Biochemist: What surface does this antibody Fv cover on its target, the CsgBAC operon transcriptional regulatory protein from Gammaproteobacteria?

The target sequence is: MLPLIELATRDLLPDSEAQLLTAKEQEIVNLVREGASNKRIALKLGISLSTVKTHMRNIFAKTDVVNRTELVAGGFLAHG

The starting design is: VH: EVQLVESGGGLVQPGGSLRLSCAASGFTVDDYTMHWVRQAPGKGLEWVASIDLDEDVTSYADSVKGRFTISADTSKNTAYLQMNSLRAEDTAVYYCARLMSNAFAYWGQGTLVTVSS VL: DIQMTQSPSSLSASVGDRVTITCRASQSIIYALAWYQQKPGKAPKLLIYSASSLQSGVPSRFSGSRSGTDFTLTISSLQPEDFATYYCQQGYSNPFTFGQGTKVEIK

The two are predicted to dock like this:
């Protein structure tokens, strides 16, 4: 059977980067786990604040959460 | 090095007001959500308030809603807790703190607020 | 709000003992649990985050584990400097809430 993932999915979602999040989205999730604001993420990654907000919205949709607290609580892994 | 230094605590009568400050260094306050957590003498820890300057969102514990206001001044890299209509049960050491992985990884030394007649 | 029930309230142990402290959440919090150590007159210090991840600079004798809504902090060999009060905290949903604490006394 497929390997158990950190989310396990919160139920069945694999932890591998190839499953849902793009490489950029995974970088953003890692910074969210550190507690960084969208402004800090934009600065760190060299992208606009509006681009970060768009990525966050997409990340929330892909991970089925409604805010940063839930995203971090779900234990979504940065890699593997 | 991340540092948080609280100040502004003291003795105040019930119904009085006090403003606490949390001076941050090693990061800027608009880059992270800032929090206040308190601990009554001999008691456990209670989350009080948070501010996210990026999303312009504040949150409060039910026990302090309507009486306390969290704010921040990015030019001074400082967060504040304005406490009004103070009650005896507000007596506590007040810590400012910063999250990492939904845990409070960074804490100040705390500032004592005593509400007594 | 999520209640965190910590046990025991206090314990006494000797240097070298294995010490366990438990914390039970009133609902699922997945892995979103932290453990803190607090010494008298000091701010809490983060030991464990995400149930089992050791914070930088924390000795490896500290470990955390999860079984459902039950979480355990283990000190594998108690040292004199481990005299403190320990708190758990859920980071699953706001408001973040803490257990009532466990005081560890060294005999």
């Amino acid at each position: 059977m497929l390997p158990l993932i950190e989310l396990a999915t919160r139920d069945l979602l694999p932890d591998s980067e190839a499953q849902l999040l793009t490489a950029k989205e995974q970088e953003i999730v890692n910074l969210v786990r550190e507690g960084a604001s969208n402004k800090r993420i934009a600065l760190k990654l060299g992208i606009s604040l509006s681009t970060v907000k768009t990525h966050m919205r997409n990340i929330f949709a892909k991970t089925d959460v409604v805010n940063r607290t839930e995203l971090v609580a779900g234990g979504f892994l940065a890699h593997g | 090095e991340v540092q948080l230094v609280e100040s502004g605590g003291g003795l105040v009568q019930p119904g009085g007001s006090l403003r606490l400050s949390c001076a941050a260094s090693g990061f800027t306050v608009d880059d992270y959500t800032m929090h206040w957590v308190r601990q009554a003498p001999g008691k456990g820890l209670e989350w009080v308030a948070s501010i996210d300057l990026d999303e312009d969102v504040t949150s409060y514990a039910d026990s302090v809603k309507g009486r306390f206001t969290i704010s921040a001044d990015t030019s001074k890299n400082t967060a504040y807790l304005q406490m009004n209509s103070l009650r005896a049960e507000d007596t506590a050491v007040y810590y400012c703190a910063r999250l990492m992985s939904n845990a409070f990884a960074y804490w100040g030394q705390g500032t004592l607020v005593t509400v007594s007649s | 709000d999520i209640q965190m029930t910590q046990s025991p309230s206090s314990l006494s142990a000797s240097v070298g003992d294995r010490v366990t402290i438990t914390c039970r959440a009133s609902q699922s919090i997945i892995y979103a649990l932290a453990w803190y150590q607090q010494k008298p007159g000091k701010a809490p210090k983060l030991l464990i985050y995400s149930a089992s991840s050791l914070q930088s600079g924390v000795p490896s004798r500290f470990s955390g584990s999860r079984s459902g809504t039950d979480f355990t902090l283990t000190i594998s060999s108690l040292q004199p400097e481990d005299f403190a009060t320990y708190y758990c905290q859920q980071g699953y949903s706001n408001p973040f809430t803490f257990g009532q604490g466990t005081k560890v006394e060294i005999k």

Structural biologist: The heavy chain covers target residues R33 to R40, a short loop and its flanking helices, and both chains meet the helix carrying T69, V72 and A73. I label antibody residues heavy or light, numbered sequentially along each chain; unlabelled residues are the target's. All structures and binding effects here are computed predictions, not measurements.

Biochemist: What happens with heavy Y32->D plus heavy M100->N?

Structural biologist: Heavy Y32 rests against G35 and A36, while heavy M100 grazes R33 and E34. The variant ranks lower and has no reliable pose. Losing the aromatic cover over the loop may matter, but either edit could be responsible.

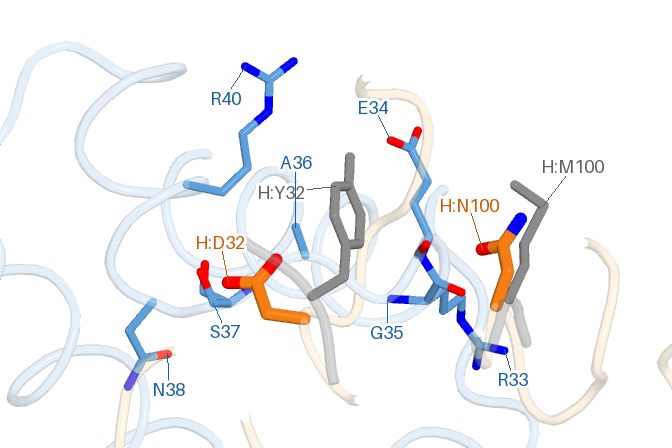
Heavy Y32->D and heavy M100->N are overlaid on the earlier pose near R33 to N38 and R40, with old side chains gray, new ones orange and target residues blue. Only one of the repeated predictions is pictured each time, with dashes for its possible hydrogen bonds; the description keeps to bonds found in a majority of the models.

Biochemist: And heavy L53->P?

Structural biologist: This CDR-H2 leucine has no lasting target contact. The edit is predicted to boost binding and is kept. Proline brushes S37, heavy D54 gains a salt bridge with R68, and heavy E55 loses its hydrogen bond to N38. Proline's restricted backbone may steady the antibody loop.

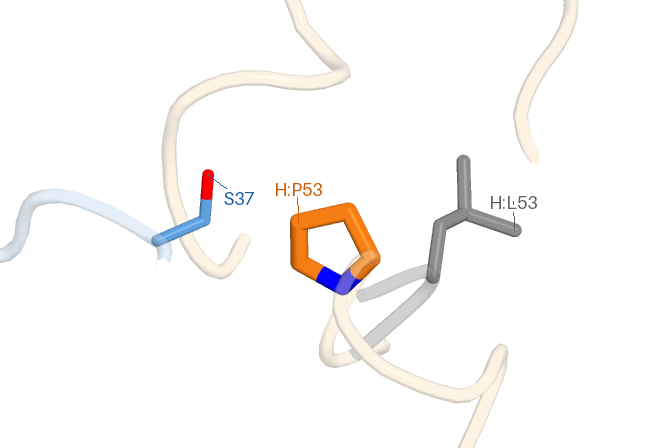
Heavy L53->P is shown beside S37.

Biochemist: What about heavy L99->H?

Structural biologist: Heavy L99, in CDR-H3, lightly touches E34 and G35. The predicted effect is negative. Histidine keeps those touches; light I30 and light Y31 gain contacts with A73, while light F96 leaves T69. A polar ring may fit poorly here, though the contacts give no clear explanation.

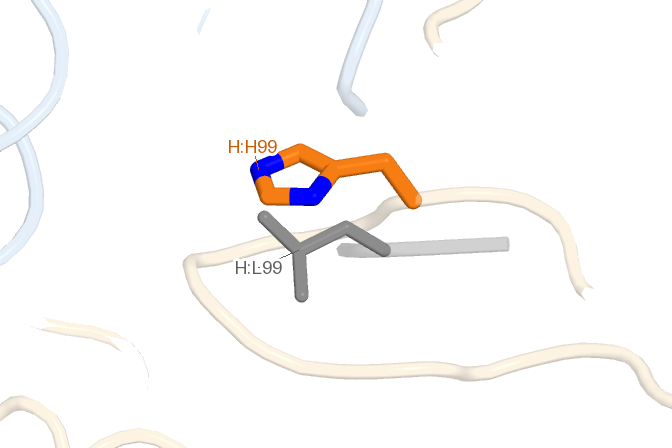
Heavy L99->H is shown in close-up.

Biochemist: How does heavy N102->W fare?

Structural biologist: The asparagine hydrogen-bonds to the T69 backbone and lies against V72. This variant is expected to be a far weaker binder, and no dependable pose emerges. Tryptophan is probably too bulky to replace that small amide.

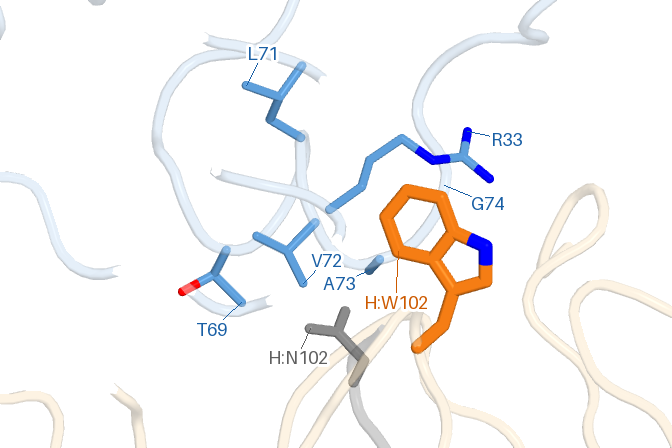
Heavy N102->W appears with R33, T69, V72 and A73.

Biochemist: And light Y31->N?

Structural biologist: This CDR-L1 tyrosine skims R10 and D11. The variant ranks about the same and is not kept. Asparagine makes no steady contact, suggesting those touches contribute little.

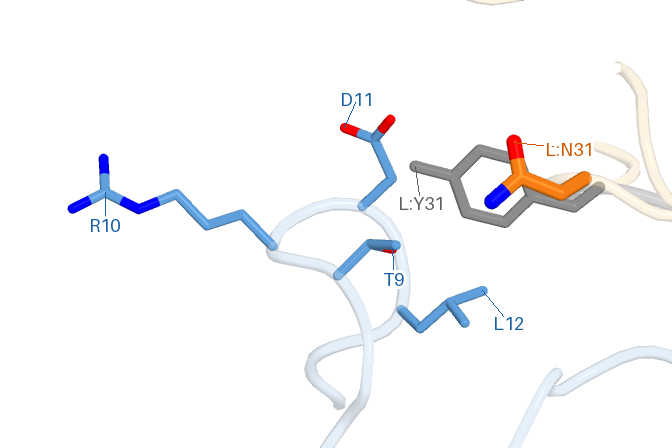
Light Y31->N appears with T9, R10, D11 and L12.

Biochemist: What does heavy D54->S do?

Structural biologist: The aspartate sits against S37 and N38, hydrogen-bonds to the N38 backbone and pairs with R68. Predicted binding is essentially unchanged, so aspartate stays. Serine only grazes S37, N38 and K39. Perhaps the charged group's contacts barely repay the cost of shedding water.

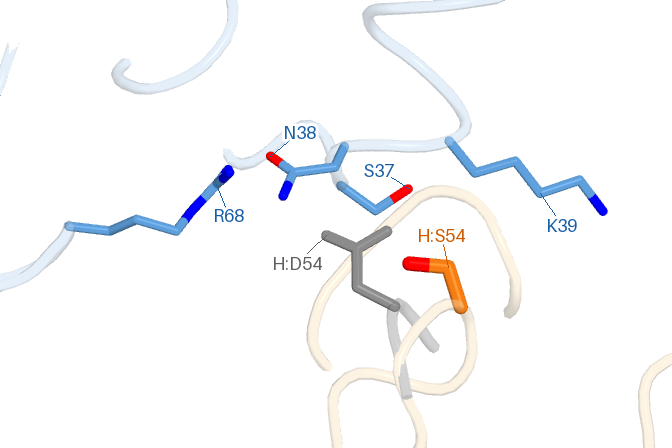
Heavy D54->S is shown with S37, N38, K39 and R68.

Biochemist: What about heavy L99->V?

Structural biologist: The leucine still just reaches E34 and G35. This variant ranks higher and becomes the best design so far. Valine makes the same faint contacts, and heavy D54 loses its bridge to R68, so contacts don't explain the gain. A compact hydrophobic residue may seat CDR-H3 better.

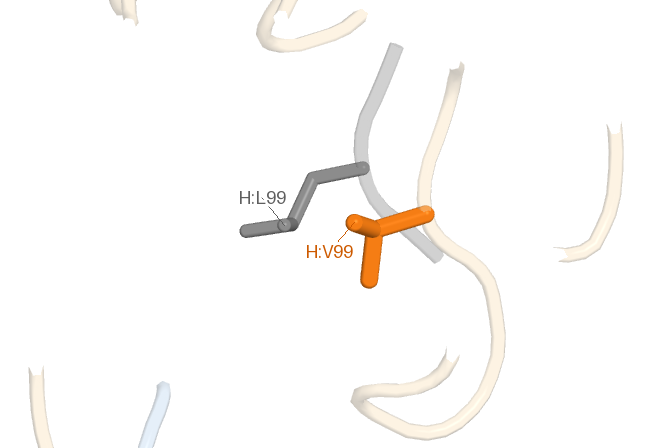
Heavy L99->V is seen up close.

Biochemist: And light N94->W?

Structural biologist: This CDR-L3 asparagine brushes T69. The predicted effect is neutral, and the edit is dropped. Tryptophan lies against T69 and hydrogen-bonds to it, so added contacts need not improve a design.

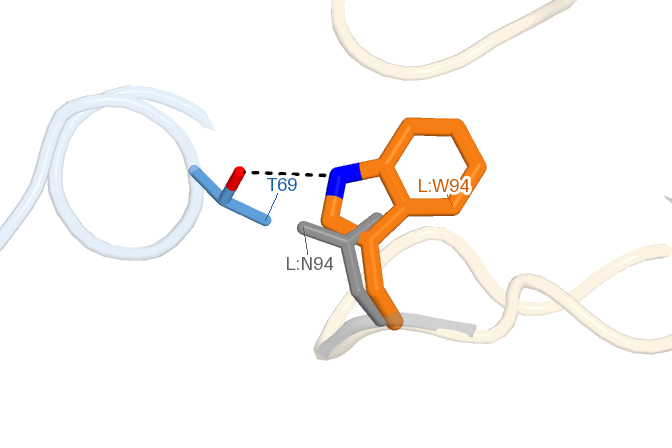
Light N94->W is shown beside T69.

Biochemist: How about heavy V99->P with light S28->P?

Structural biologist: The valine grazes E34 and G35; the serine has no stable target contact. The pair is far inferior by the score. Both prolines leave those contacts as they were. Heavy M100 loses its packing against E34, although heavy D54 regains R68 and light Y92 meets A73. Either proline might distort its loop.

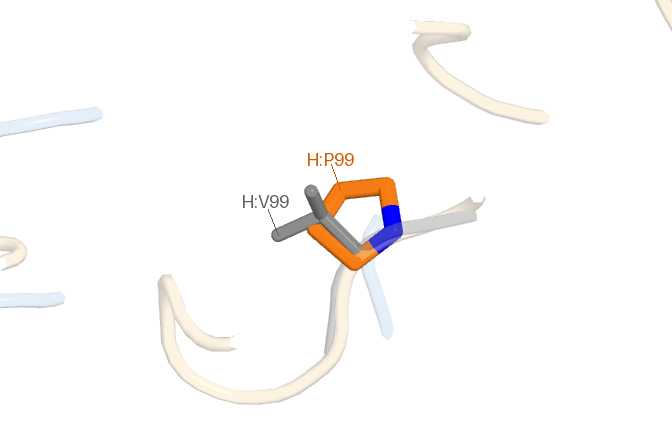
Heavy V99->P is shown in close-up.

Biochemist: What comes of heavy Y32->W?

Structural biologist: The tyrosine covers G35 and A36. This edit is predicted to diminish binding sharply. Tryptophan keeps both contacts and adds E34, so no lost contact explains it. The larger ring may sit awkwardly against this short loop.

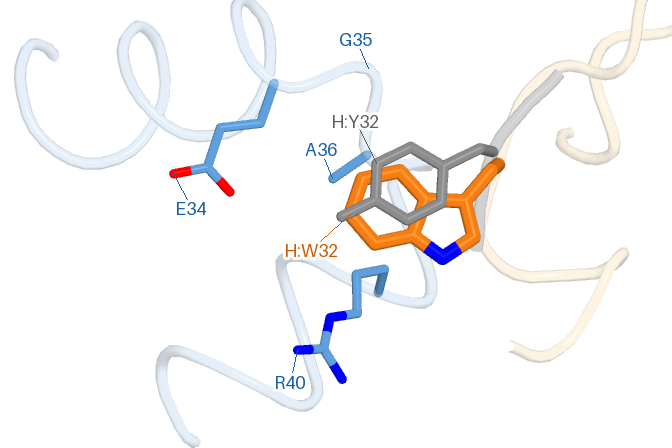
Heavy Y32->W appears with E34, G35, A36 and R40.

Biochemist: And heavy Y32->N together with light I30->P?

Structural biologist: Heavy Y32 lies on G35 and A36, and light I30 skims A73 and G74. The variant ranks far lower, without a trustworthy pose. Removing the ring, constraining CDR-L1, or both could be the cause.

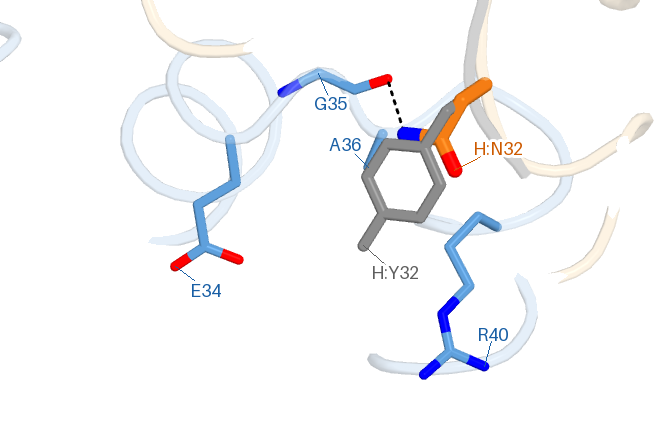
Heavy Y32->N is shown with E34, G35, A36 and R40.

Biochemist: What about light Y31->L?

Structural biologist: In the best design so far, this tyrosine rests against R10. The ranking hardly moves, so the edit is set aside. Leucine has no persistent contact, again suggesting this ring is dispensable.

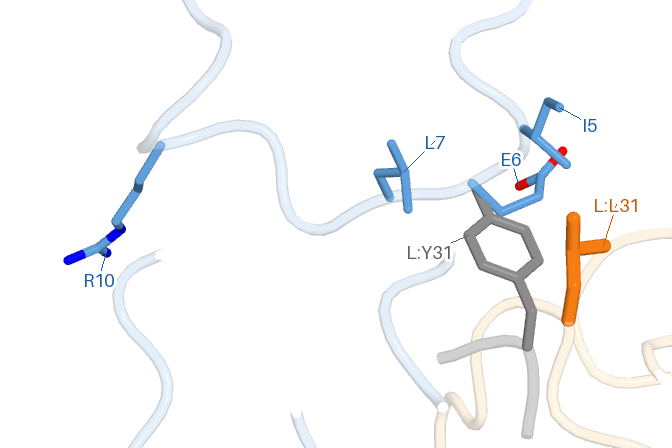
Light Y31->L appears with I5, E6, L7 and R10.

Biochemist: How does heavy D30->F do?

Structural biologist: This CDR-H1 aspartate lies against K39, forms a salt bridge with it, and hydrogen-bonds through its own backbone to S37. The predicted effect is strongly negative. Phenylalanine retains only the backbone bond, and heavy E55 loses a salt bridge with K53. Leaving K39 without its acidic partner is the likely cost.

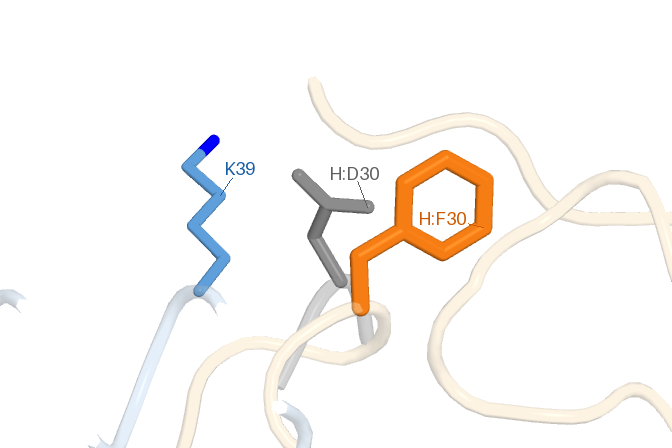
Heavy D30->F is shown beside K39.

Biochemist: And heavy T33->S?

Structural biologist: The threonine just reaches G35. The variant is about level by the score, so threonine stays. Serine loses that touch, and the missing methyl group seems unimportant.

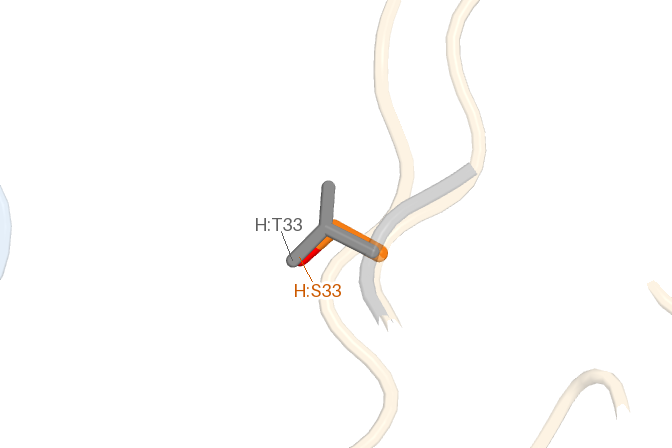
Heavy T33->S is seen up close.

Biochemist: What happens with light S28->R plus light G91->K?

Structural biologist: The serine has no regular target partner, while the glycine grazes T69 and A73. This is expected to be a much weaker binder, and its pose is uncertain. Lysine may crowd the helix where glycine leaves room, but the two edits' effects cannot be separated.

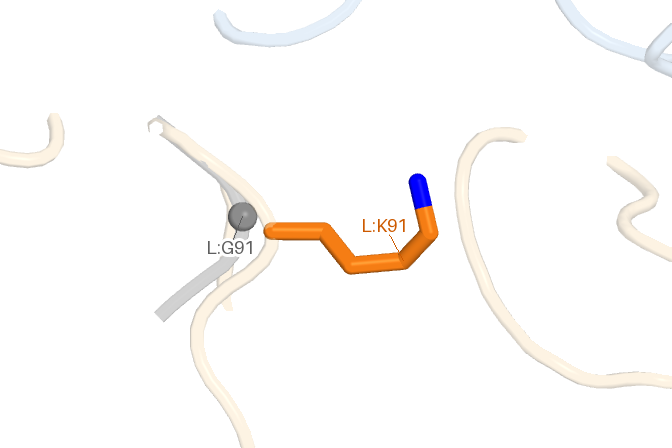
Light G91->K is shown in close-up.

Biochemist: And heavy S101->Y with light Y31->L?

Structural biologist: Heavy S101 shares a backbone-to-backbone hydrogen bond with R33, and light Y31 leans on R10. The pair is predicted to boost binding, and both edits are kept. Heavy Y101 preserves the bond and adds packing against R33, while light L31 brushes D11, L77 and H79. Heavy E55 loses its bridge to K53. Since the light edit alone is neutral, the new tyrosine probably drives the gain, its ring suiting arginine's long side chain and flat tip.

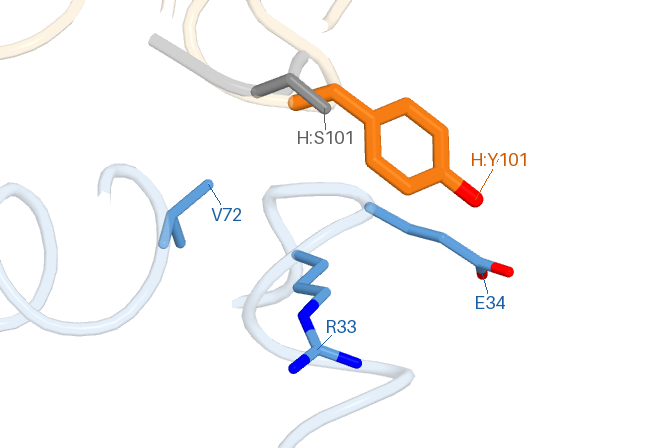
Heavy S101->Y appears with R33, E34 and V72.

Biochemist: What about heavy Y32->F?

Structural biologist: The tyrosine still covers G35 and A36. The variant ranks about equally, so tyrosine remains. Phenylalanine keeps that packing and reaches R40, while salt bridges form from heavy D31 to R40 and heavy E55 to K53. The ring apparently matters more than its hydroxyl.

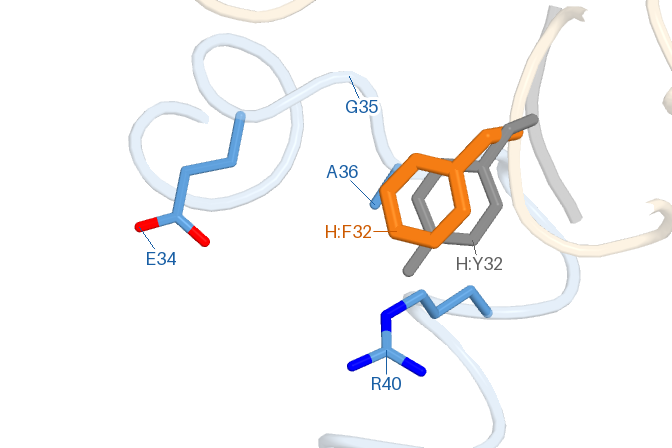
Heavy Y32->F is shown with E34, G35, A36 and R40.

Biochemist: Which design comes out best overall?

Structural biologist: The one carrying heavy L53->P, heavy L99->V, heavy S101->Y and light Y31->L. It ranks far higher than the start, with a confidently predicted interface.

Its sequence is: VH: EVQLVESGGGLVQPGGSLRLSCAASGFTVDDYTMHWVRQAPGKGLEWVASIDPDEDVTSYADSVKGRFTISADTSKNTAYLQMNSLRAEDTAVYYCARVMYNAFAYWGQGTLVTVSS VL: DIQMTQSPSSLSASVGDRVTITCRASQSIILALAWYQQKPGKAPKLLIYSASSLQSGVPSRFSGSRSGTDFTLTISSLQPEDFATYYCQQGYSNPFTFGQGTKVEIK

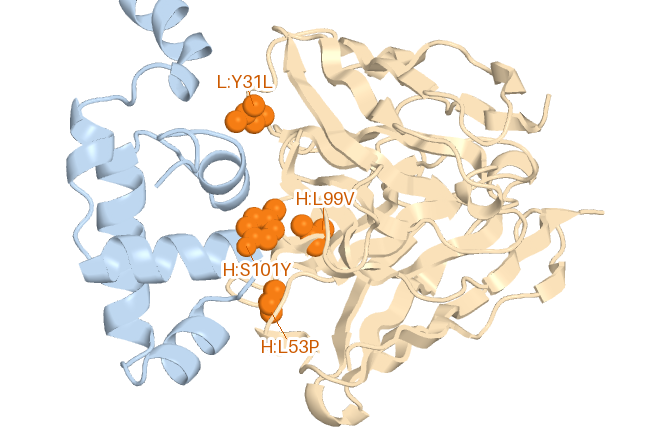
The whole final complex shows the target in pale blue and the antibody in pale orange, with side chains that differ from the start as orange spheres.

Biochemist: So what does this target want from a binder?

Structural biologist: The predictions favor an acid at heavy 30 facing K39, backbone hydrogen bonds from heavy 30 and 31 to S37, and tyrosine or phenylalanine at heavy 32 over G35 and A36. In CDR-H3 they favor tyrosine at heavy 101 against R33 and a small amide at heavy 102 by T69 and V72. Proline at heavy 53 and valine at heavy 99 seem to help through loop shape. Heavy 33 and 54 and light 31 and 94 tolerate the replacements tried.

The predictions argue against tryptophan at heavy 32 or 102, histidine at heavy 99, and phenylalanine at heavy 30. Small polar residues at heavy 32, proline at heavy 99 and lysine at light 91 also look risky, though that evidence comes only from paired edits.